# Side-chain swaps in a nanobody against SixA

An exposed threonine, on a helix lined with glutamates and small hydrophobic side chains, marks this site on phosphohistidine phosphatase SixA from a Gemmatimonadota bacterium.

Target sequence: MLLLLHRHASAHSADPARWPDDTERPLDEKGIDVEHRVARWVRKSDLVPDAILTSPWRRAAESAAILATETRAGALPARCEALAAPPDLEELRHALRRTDGARSVALVGHEPWLGELASLLLTGDPRRVKVDLPKSGVVGLEVEATLDGRTSLLFMMRPKQL

Starting nanobody: QVQLQESGGGLVQPGGSLRLSCAASGTILNNFDMGWYRQAPGKERELVASIIRGRYTLYAESVEGRFTISRDNVKNTLYLQMNSLKPEDTAMYYCRDMVKFSWGQGTQVTVSS

The predicted pose of the binder on its target:
């Protein structure tokens, strides 16, 4: 299974007066533009996911919506609460079973948790390797669908390299 | 919670047109993140069109050039203008809030001679 770890795009700065619930804070204009470019790169690189799981936080959900739309994946982005918390492999296994034999899955979420998930999958320890995933960045992993086998690091893409 | 109600489906001949509406309640959407999906019998739901932040519109290849997604912020309503309809457009059509993951109940579109 190809697993794409995708950090949400740039969002407005925290502002309790505008967004008293910080999970409702949306992408900024720069983030939207960069996310479109990254999503086009995903399409052009033949990395279009069969399924998209996203944190329910607005900045992640908006990034997932742009990814789905620009890649023309047809995939329905689905909410995954596990992506709005520190990595939990049992919760992630449960979420991946709902993708019903998908050969590629995008996980749209946040730092530090996506970097910790990458380290956990690669080494068995969420903190052994620091994965510095920028906003709109993508890490490509090859995994067993059960997440209990060997994980291969395929690539890391930083948006400024596009 | 966003509540969504689709309308405007019906029976139409090939080459005809329909306009679907999706009324949203419970939230005033200044930055619309909405989509239209469809499900034909025996198939999975598929993305038809989306509008992101009320501005970025994209379409499935099968409908590009025939369908237009749009919105009315004052009425809090999403539209899908469907032109040059084909039998393969026959499906239940759903609107979705792509941030709150809410669905409408759907409206049937049937394209048949």
């Amino acid at each position: 299974m190809l697993l794409l770890l995708h950090r949400h795009a740039s969002a407005h700065s925290a502002d309790p007066a505008r967004w008293p619930d910080d999970t409702e804070r949306p992408l900024d204009e720069k983030g939207i533009d960069v996310e479109h470019r990254v999503a086009r790169w995903v399409r052009k690189s033949d990395l279009v996911p069969d399924a998209i799981l996203t944190s329910p936080w607005r900045r992640a959900a908006e990034s997932a919506a742009i990814l789905a739309t620009e890649t023309r994946a047809g995939a329905l982005p689905a909410r995954c609460e596990a992506l709005a918390a520190p990595p939990d492999l049992e919760e992630l296994r449960h979420a991946l079973r709902r993708t019903d034999g998908a050969r590629s899955v995008a996980l749209v979420g946040h730092e530090p948790w996506l970097g910790e998930l990458a380290s956990l999958l690669l080494t068995g320890d969420p903190r052994r390797v620091k994965v510095d995933l920028p906003k709109s960045g993508v890490v490509g992993l090859e995994v067993e669908a059960t997440l209990d086998g060997r994980t291969s690091l395929l690539f890391m893409m930083r948006p400024k390299q596009l | 919670q966003v509540q969504l109600q689709e309308s405007g489906g019906g029976l139409v001949q090939p080459g005809g047109s329909l306009r679907l509406s999706c009324a949203a309640s419970g939230t005033i959407l200044n930055n619309f993140d909405m989509g239209w999906y469809r499900q034909a019998p025996g198939k999975e739901r598929e993305l038809v069109a989306s509008i992101i932040r009320g501005r970025y519109t994209l379409y499935a290849e099968s409908v590009e050039g025939r369908f237009t997604i749009s919105r009315d912020n004052v009425k809090n309503t999403l539209y899908l203008q469907m032109n040059s309809l084909k039998p393969e457009d026959t499906a239940m059509y759903y609107c979705r809030d792509m941030v709150k993951f809410s669905w409408g109940q759907g409206t049937q579109v049937t394209v048949s001679s």

Nothing here is measured: structures and binding outcomes are all computational predictions. Numbering is sequential along each chain, with no antibody scheme. Each mutant is compared with its parent, the best design so far.

## CDR1 and CDR2 against the acidic helices

D33K, in CDR1, underperforms badly in silico. The binder's aspartate forms a salt bridge with target R58 while lying against the like-charged target E62. Lysine might suit that glutamate, but the mutant cannot be placed reliably on the target. Its length, or repulsion from R58, may be responsible.

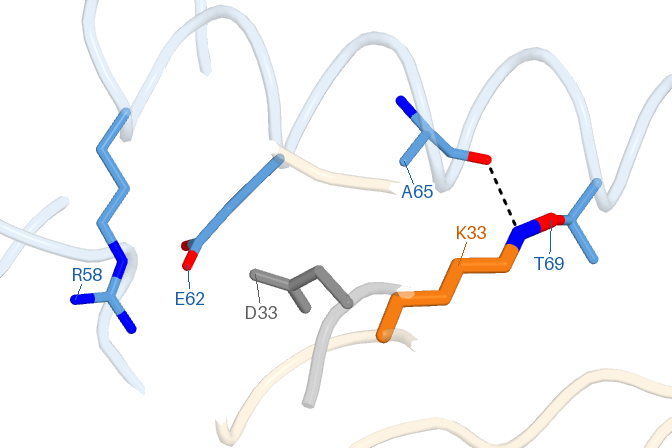
D33K beside target R58, E62, A65 and T69, with the old side chain gray, the new one orange and target residues blue. Throughout, dashed lines are the polar contacts of just the one model drawn; only those that persist from model to model count as bonds in the text.

With R55Y in CDR2, predicted affinity decreases. The arginine pairs with target E29, which the neutral tyrosine only grazes. Binder I52, R53 and F101 also lose packing, so the cost probably extends beyond the salt bridge.

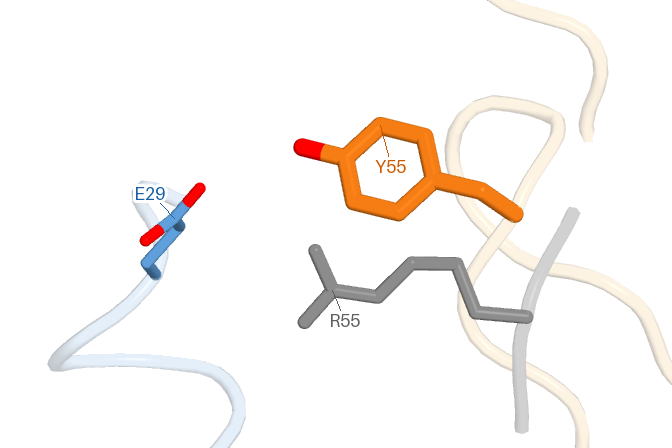
R55Y and target E29.

Next door, Y56W scores about level with the parent and is not kept. Tyrosine rests on target I32 and hydrogen-bonds to target D33. Tryptophan gives up that bond but covers target E29 as well as I32, apparently an even trade.

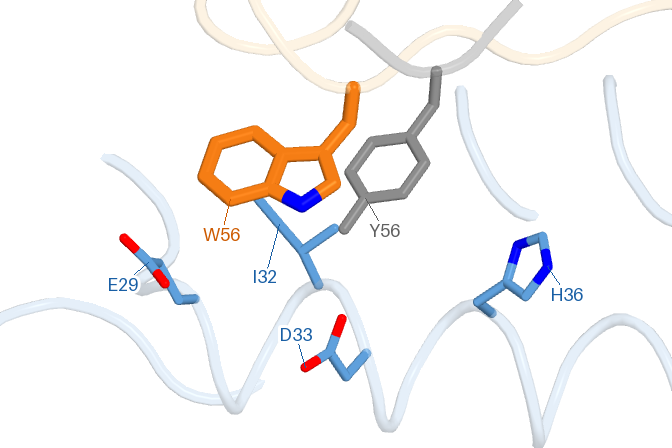
Y56W with target E29, I32, D33 and H36.

D33A outperforms the starting design in silico and becomes the parent. Alanine loses the bridge to target R58 and only brushes target A65, but it takes a negative charge away from target E62. Binder F32 now settles against target I32, E62 and I66, although binder R53 loses its bond to the target L27 backbone and binder Y56 leaves target I32. Given the lysine result, a small neutral residue seems to suit this spot between opposite charges.

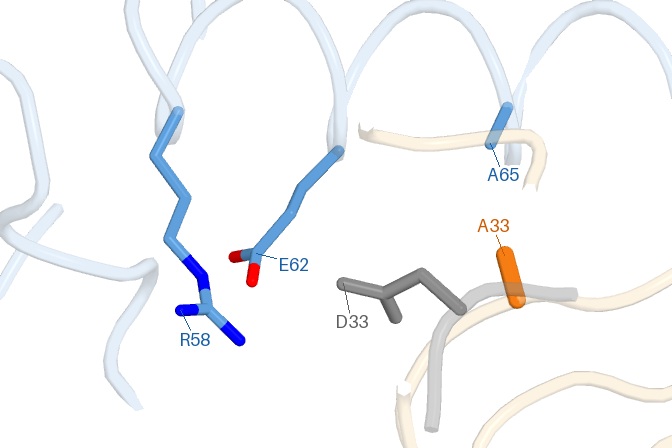
D33A near target R58, E62 and A65.

F32I, in CDR1, is inferior by the score. Isoleucine still touches target I32 and E62 but misses I66, suggesting that it fills this patch less well than the longer phenylalanine.

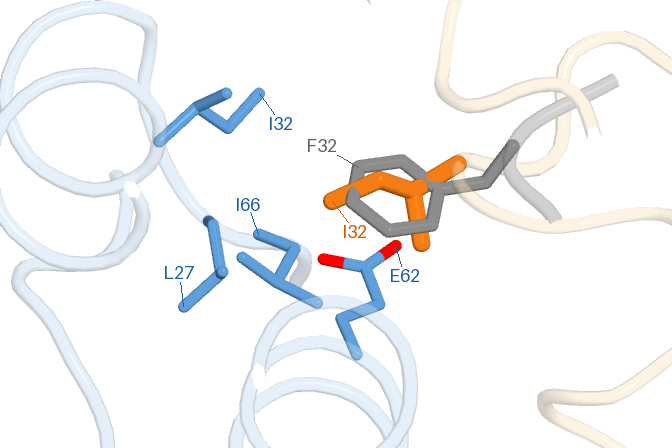
F32I among target L27, I32, E62 and I66.

Predicted affinity decreases sharply with I52P in CDR2. Isoleucine lies on target I66 and T69, whereas the proline mutant has no dependable binding arrangement. Proline offers less hydrophobic reach and restricts the backbone, so it may also distort the loop.

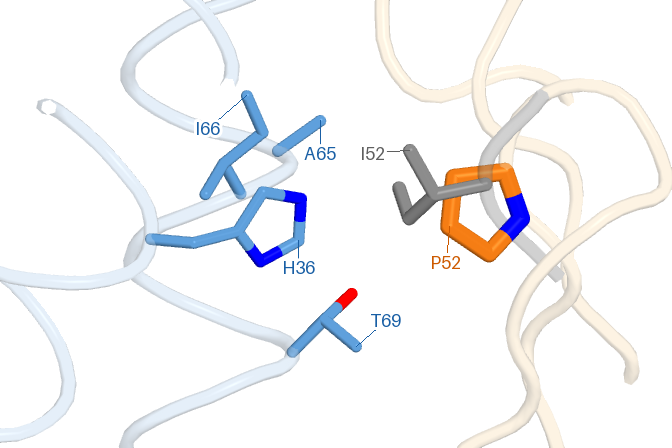
I52P laid onto the parent's pose, with target H36, A65, I66 and T69.

## CDR3 at the charged edge

V99K is far inferior by the score. The parent's valine sits against target E62, so a new salt bridge looks plausible, yet no convincing complex emerges. Target R58 is also close, and a long cation may be hard to accommodate beside it.

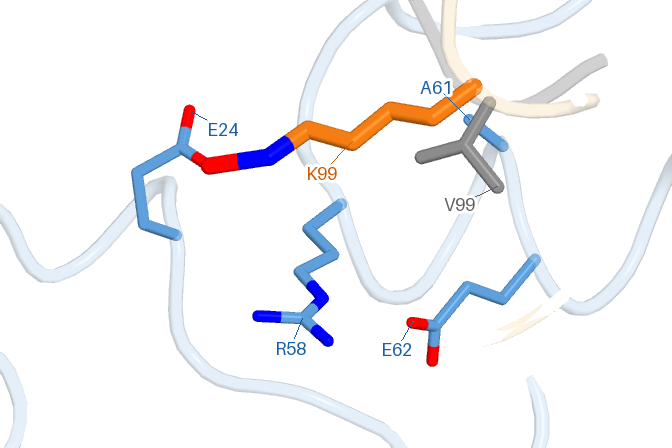
V99K with target E24, R58, A61 and E62.

K100Y leaves predicted affinity essentially unchanged, and the lysine stays. Its salt bridge to target E24 becomes a tyrosine hydrogen bond, which suggests that this glutamate accepts a neutral donor about as readily as a charged one.

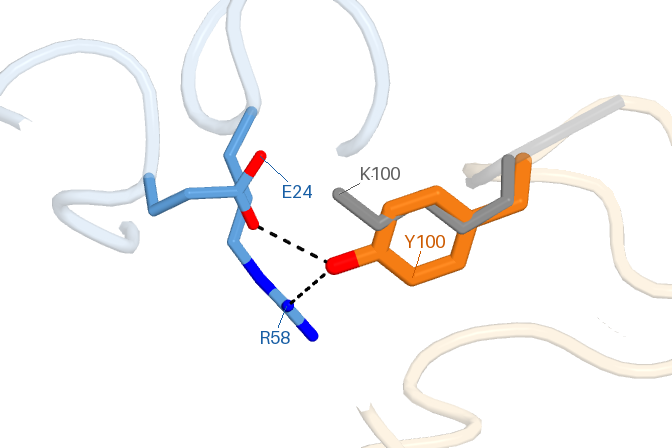
K100Y beside target E24 and R58.

## Along the threonine's helix and into the adjoining loop

Back in CDR1, F32Q performs about like the parent in silico and is not carried forward. Glutamine leaves the patch of target I32, E62 and I66 and only skims target R58. Binder N31 gains a backbone hydrogen bond to R58, and binder R53 recovers its bond to the target L27 backbone while losing a bridge to target E29. These and other rearrangements may offset the missing ring.

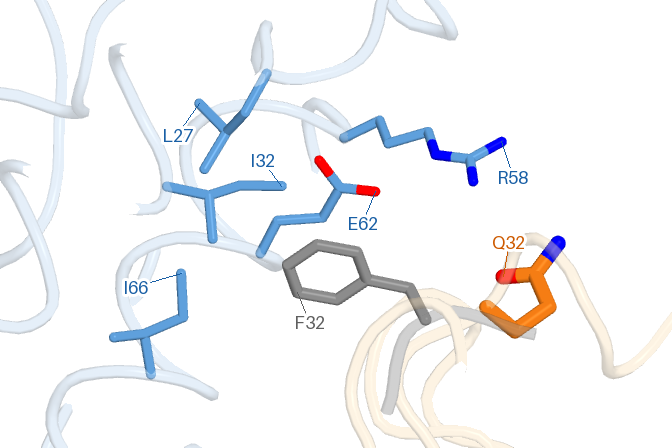
F32Q with target L27, I32, R58, E62 and I66.

The CDR2 swap S50L underperforms by a wide margin in silico. Serine hydrogen-bonds to target T69, the helix's threonine. Leucine cannot make that bond and hardly contacts T69, while binder M98 loses target A65. New packing between binder R96 and target L76 does not compensate, so a small hydroxyl appears to fit better here than hydrophobic bulk.

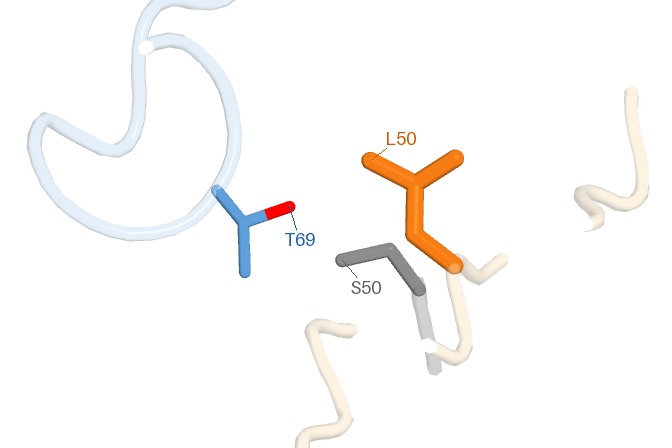
S50L and target T69.

With L58N, also in CDR2, predicted affinity increases, making this mutant the parent. Leucine simply leans on target T69 and R72. Asparagine keeps the T69 contact and adds a hydrogen bond to its backbone, a plausible advantage near a helix end, where carbonyls often lack partners. Binder E64 also gains a salt bridge to target R72, and binder F101 reaches target P56.

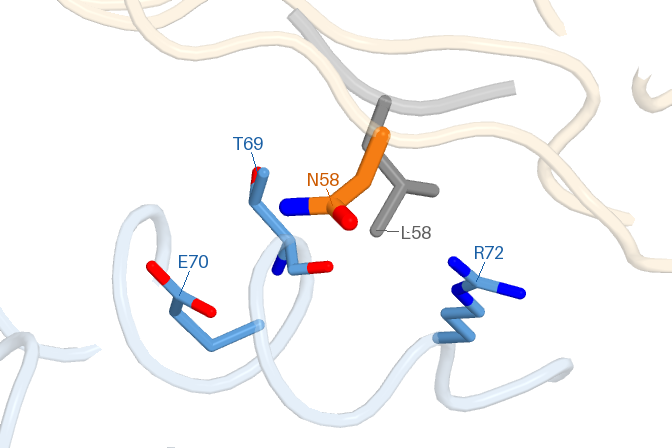
L58N near target T69, E70 and R72.

The adjacent swap Y59Q is superior by the score and is carried forward too. Both side chains make only marginal contact with target R72, so direct contacts do not explain the gain. The effect may be indirect: binder framework residue L47 now nestles against target A68 and G74 and forms a backbone-to-backbone hydrogen bond with G74.

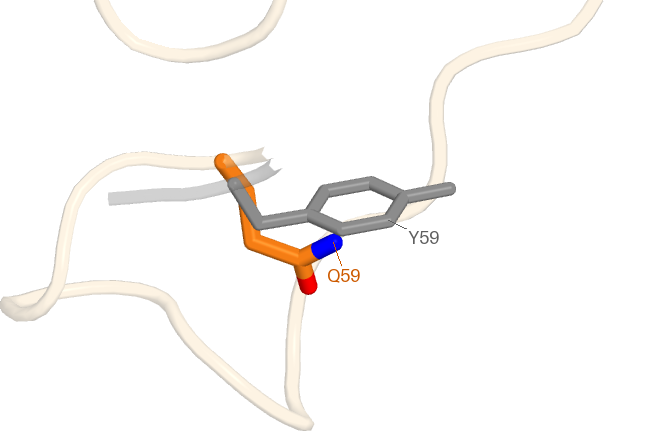
Y59Q, with no target residue close enough to draw.

## Packing positions across the three CDRs

F101S, in CDR3, brings a large decrease in predicted affinity. The ring sits among target T54, P56, A61 and R79, while serine scarcely reaches R79. Binder L47 also loses its contacts with target A68 and G74, hinting that the ring helps seat the framework as well.

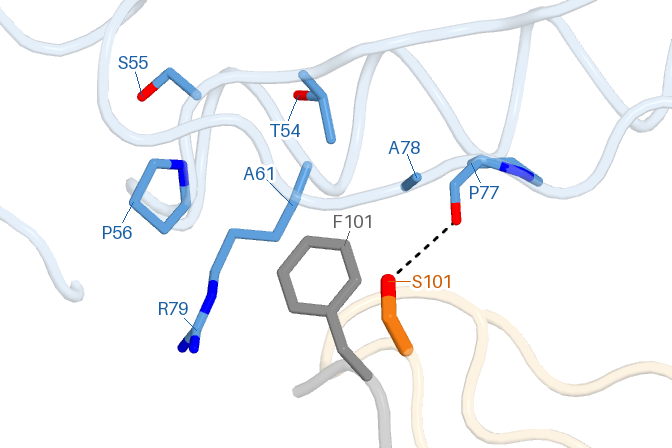
F101S amid target T54, S55, P56, A61, P77, A78 and R79.

In CDR2, Y56T underperforms in silico. In this parent the tyrosine spans target H36, T69 and E70 and hydrogen-bonds to E70. Threonine retains only H36, presumably because it is too short to deliver its hydroxyl to the same place. Binder L47, S50 and R96 lose some packing too.

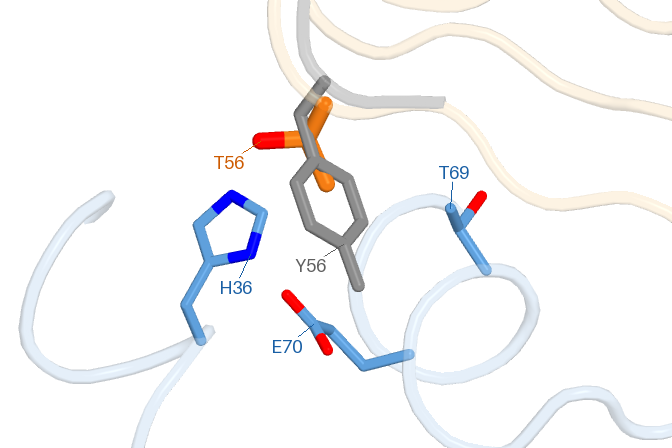
Y56T with target H36, T69 and E70.

The CDR1 mutant F32V is markedly inferior by the score. Valine abandons target I32, E62 and I66 for a faint touch on R58. Binder N31 and R53 gain hydrogen bonds as they do with glutamine, but binder L47 now loses target G74. Since isoleucine also scores poorly, branching at the beta carbon may be unwelcome here, though the different parents make that comparison uncertain.

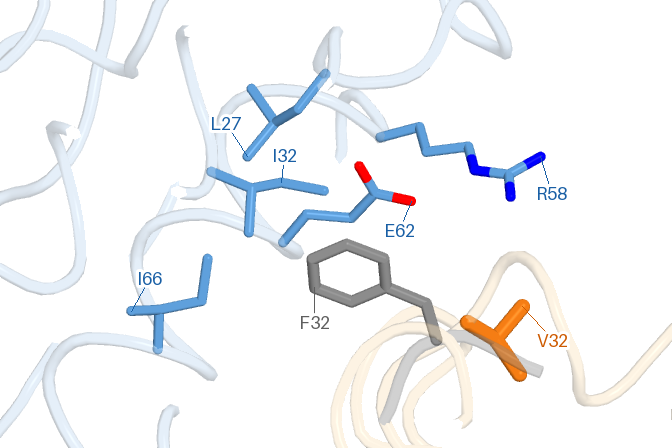
F32V with target L27, I32, R58, E62 and I66.

For V99W in CDR3, predicted affinity decreases steeply. Valine fits against target R58 and E62, whereas tryptophan meets target A61 and the whole nanobody shifts. Despite some new contacts, binder F32 leaves target I32 and I66, and binder L47 loses its packing against target G74. Together with V99K, this suggests there is little room for a large side chain.

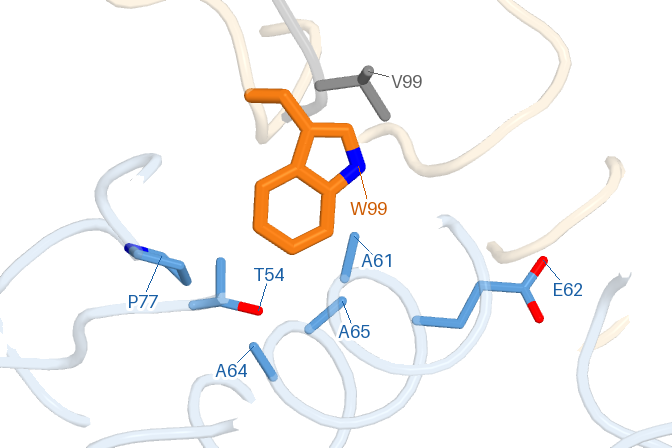
V99W with the parent laid onto the new pose, showing target T54, A61, E62, A64, A65 and P77.

## The whole interface

The best design carries D33A, L58N and Y59Q. It far outperforms the starting nanobody in silico, and its interface is predicted with confidence.

Final sequence: QVQLQESGGGLVQPGGSLRLSCAASGTILNNFAMGWYRQAPGKERELVASIIRGRYTNQAESVEGRFTISRDNVKNTLYLQMNSLKPEDTAMYYCRDMVKFSWGQGTQVTVSS

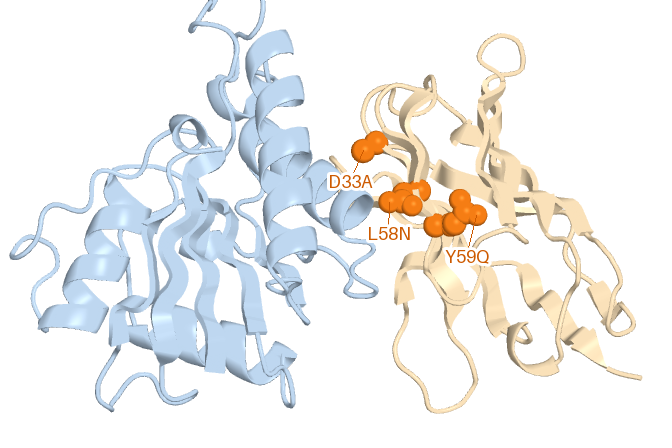
The final complex, with the target pale blue, the binder pale orange and the side chains from D33A, L58N and Y59Q as orange spheres.

Around target T69, the predictions favor compact hydrogen-bonding residues at binder positions 50 and 58, hydrophobic I52, and an aromatic at 56. In CDR3 they favor a phenylalanine at 101 to fill the patch by target T54 and P56, a compact valine at 99, and a hydrogen-bond donor at 100 for target E24.

CDR1 scores best with small, neutral alanine at 33 beside phenylalanine at 32, although glutamine at 32 is tolerated on an earlier parent. Arginine is preferred over tyrosine at binder position 55, and glutamine over tyrosine at 59, the latter perhaps by letting the framework meet target G74.

The predictions argue against lysine at binder position 33 or 99, bulk at 50 or 99, proline at 52, beta-branched residues at 32, and trimming away the rings at 56 and 101.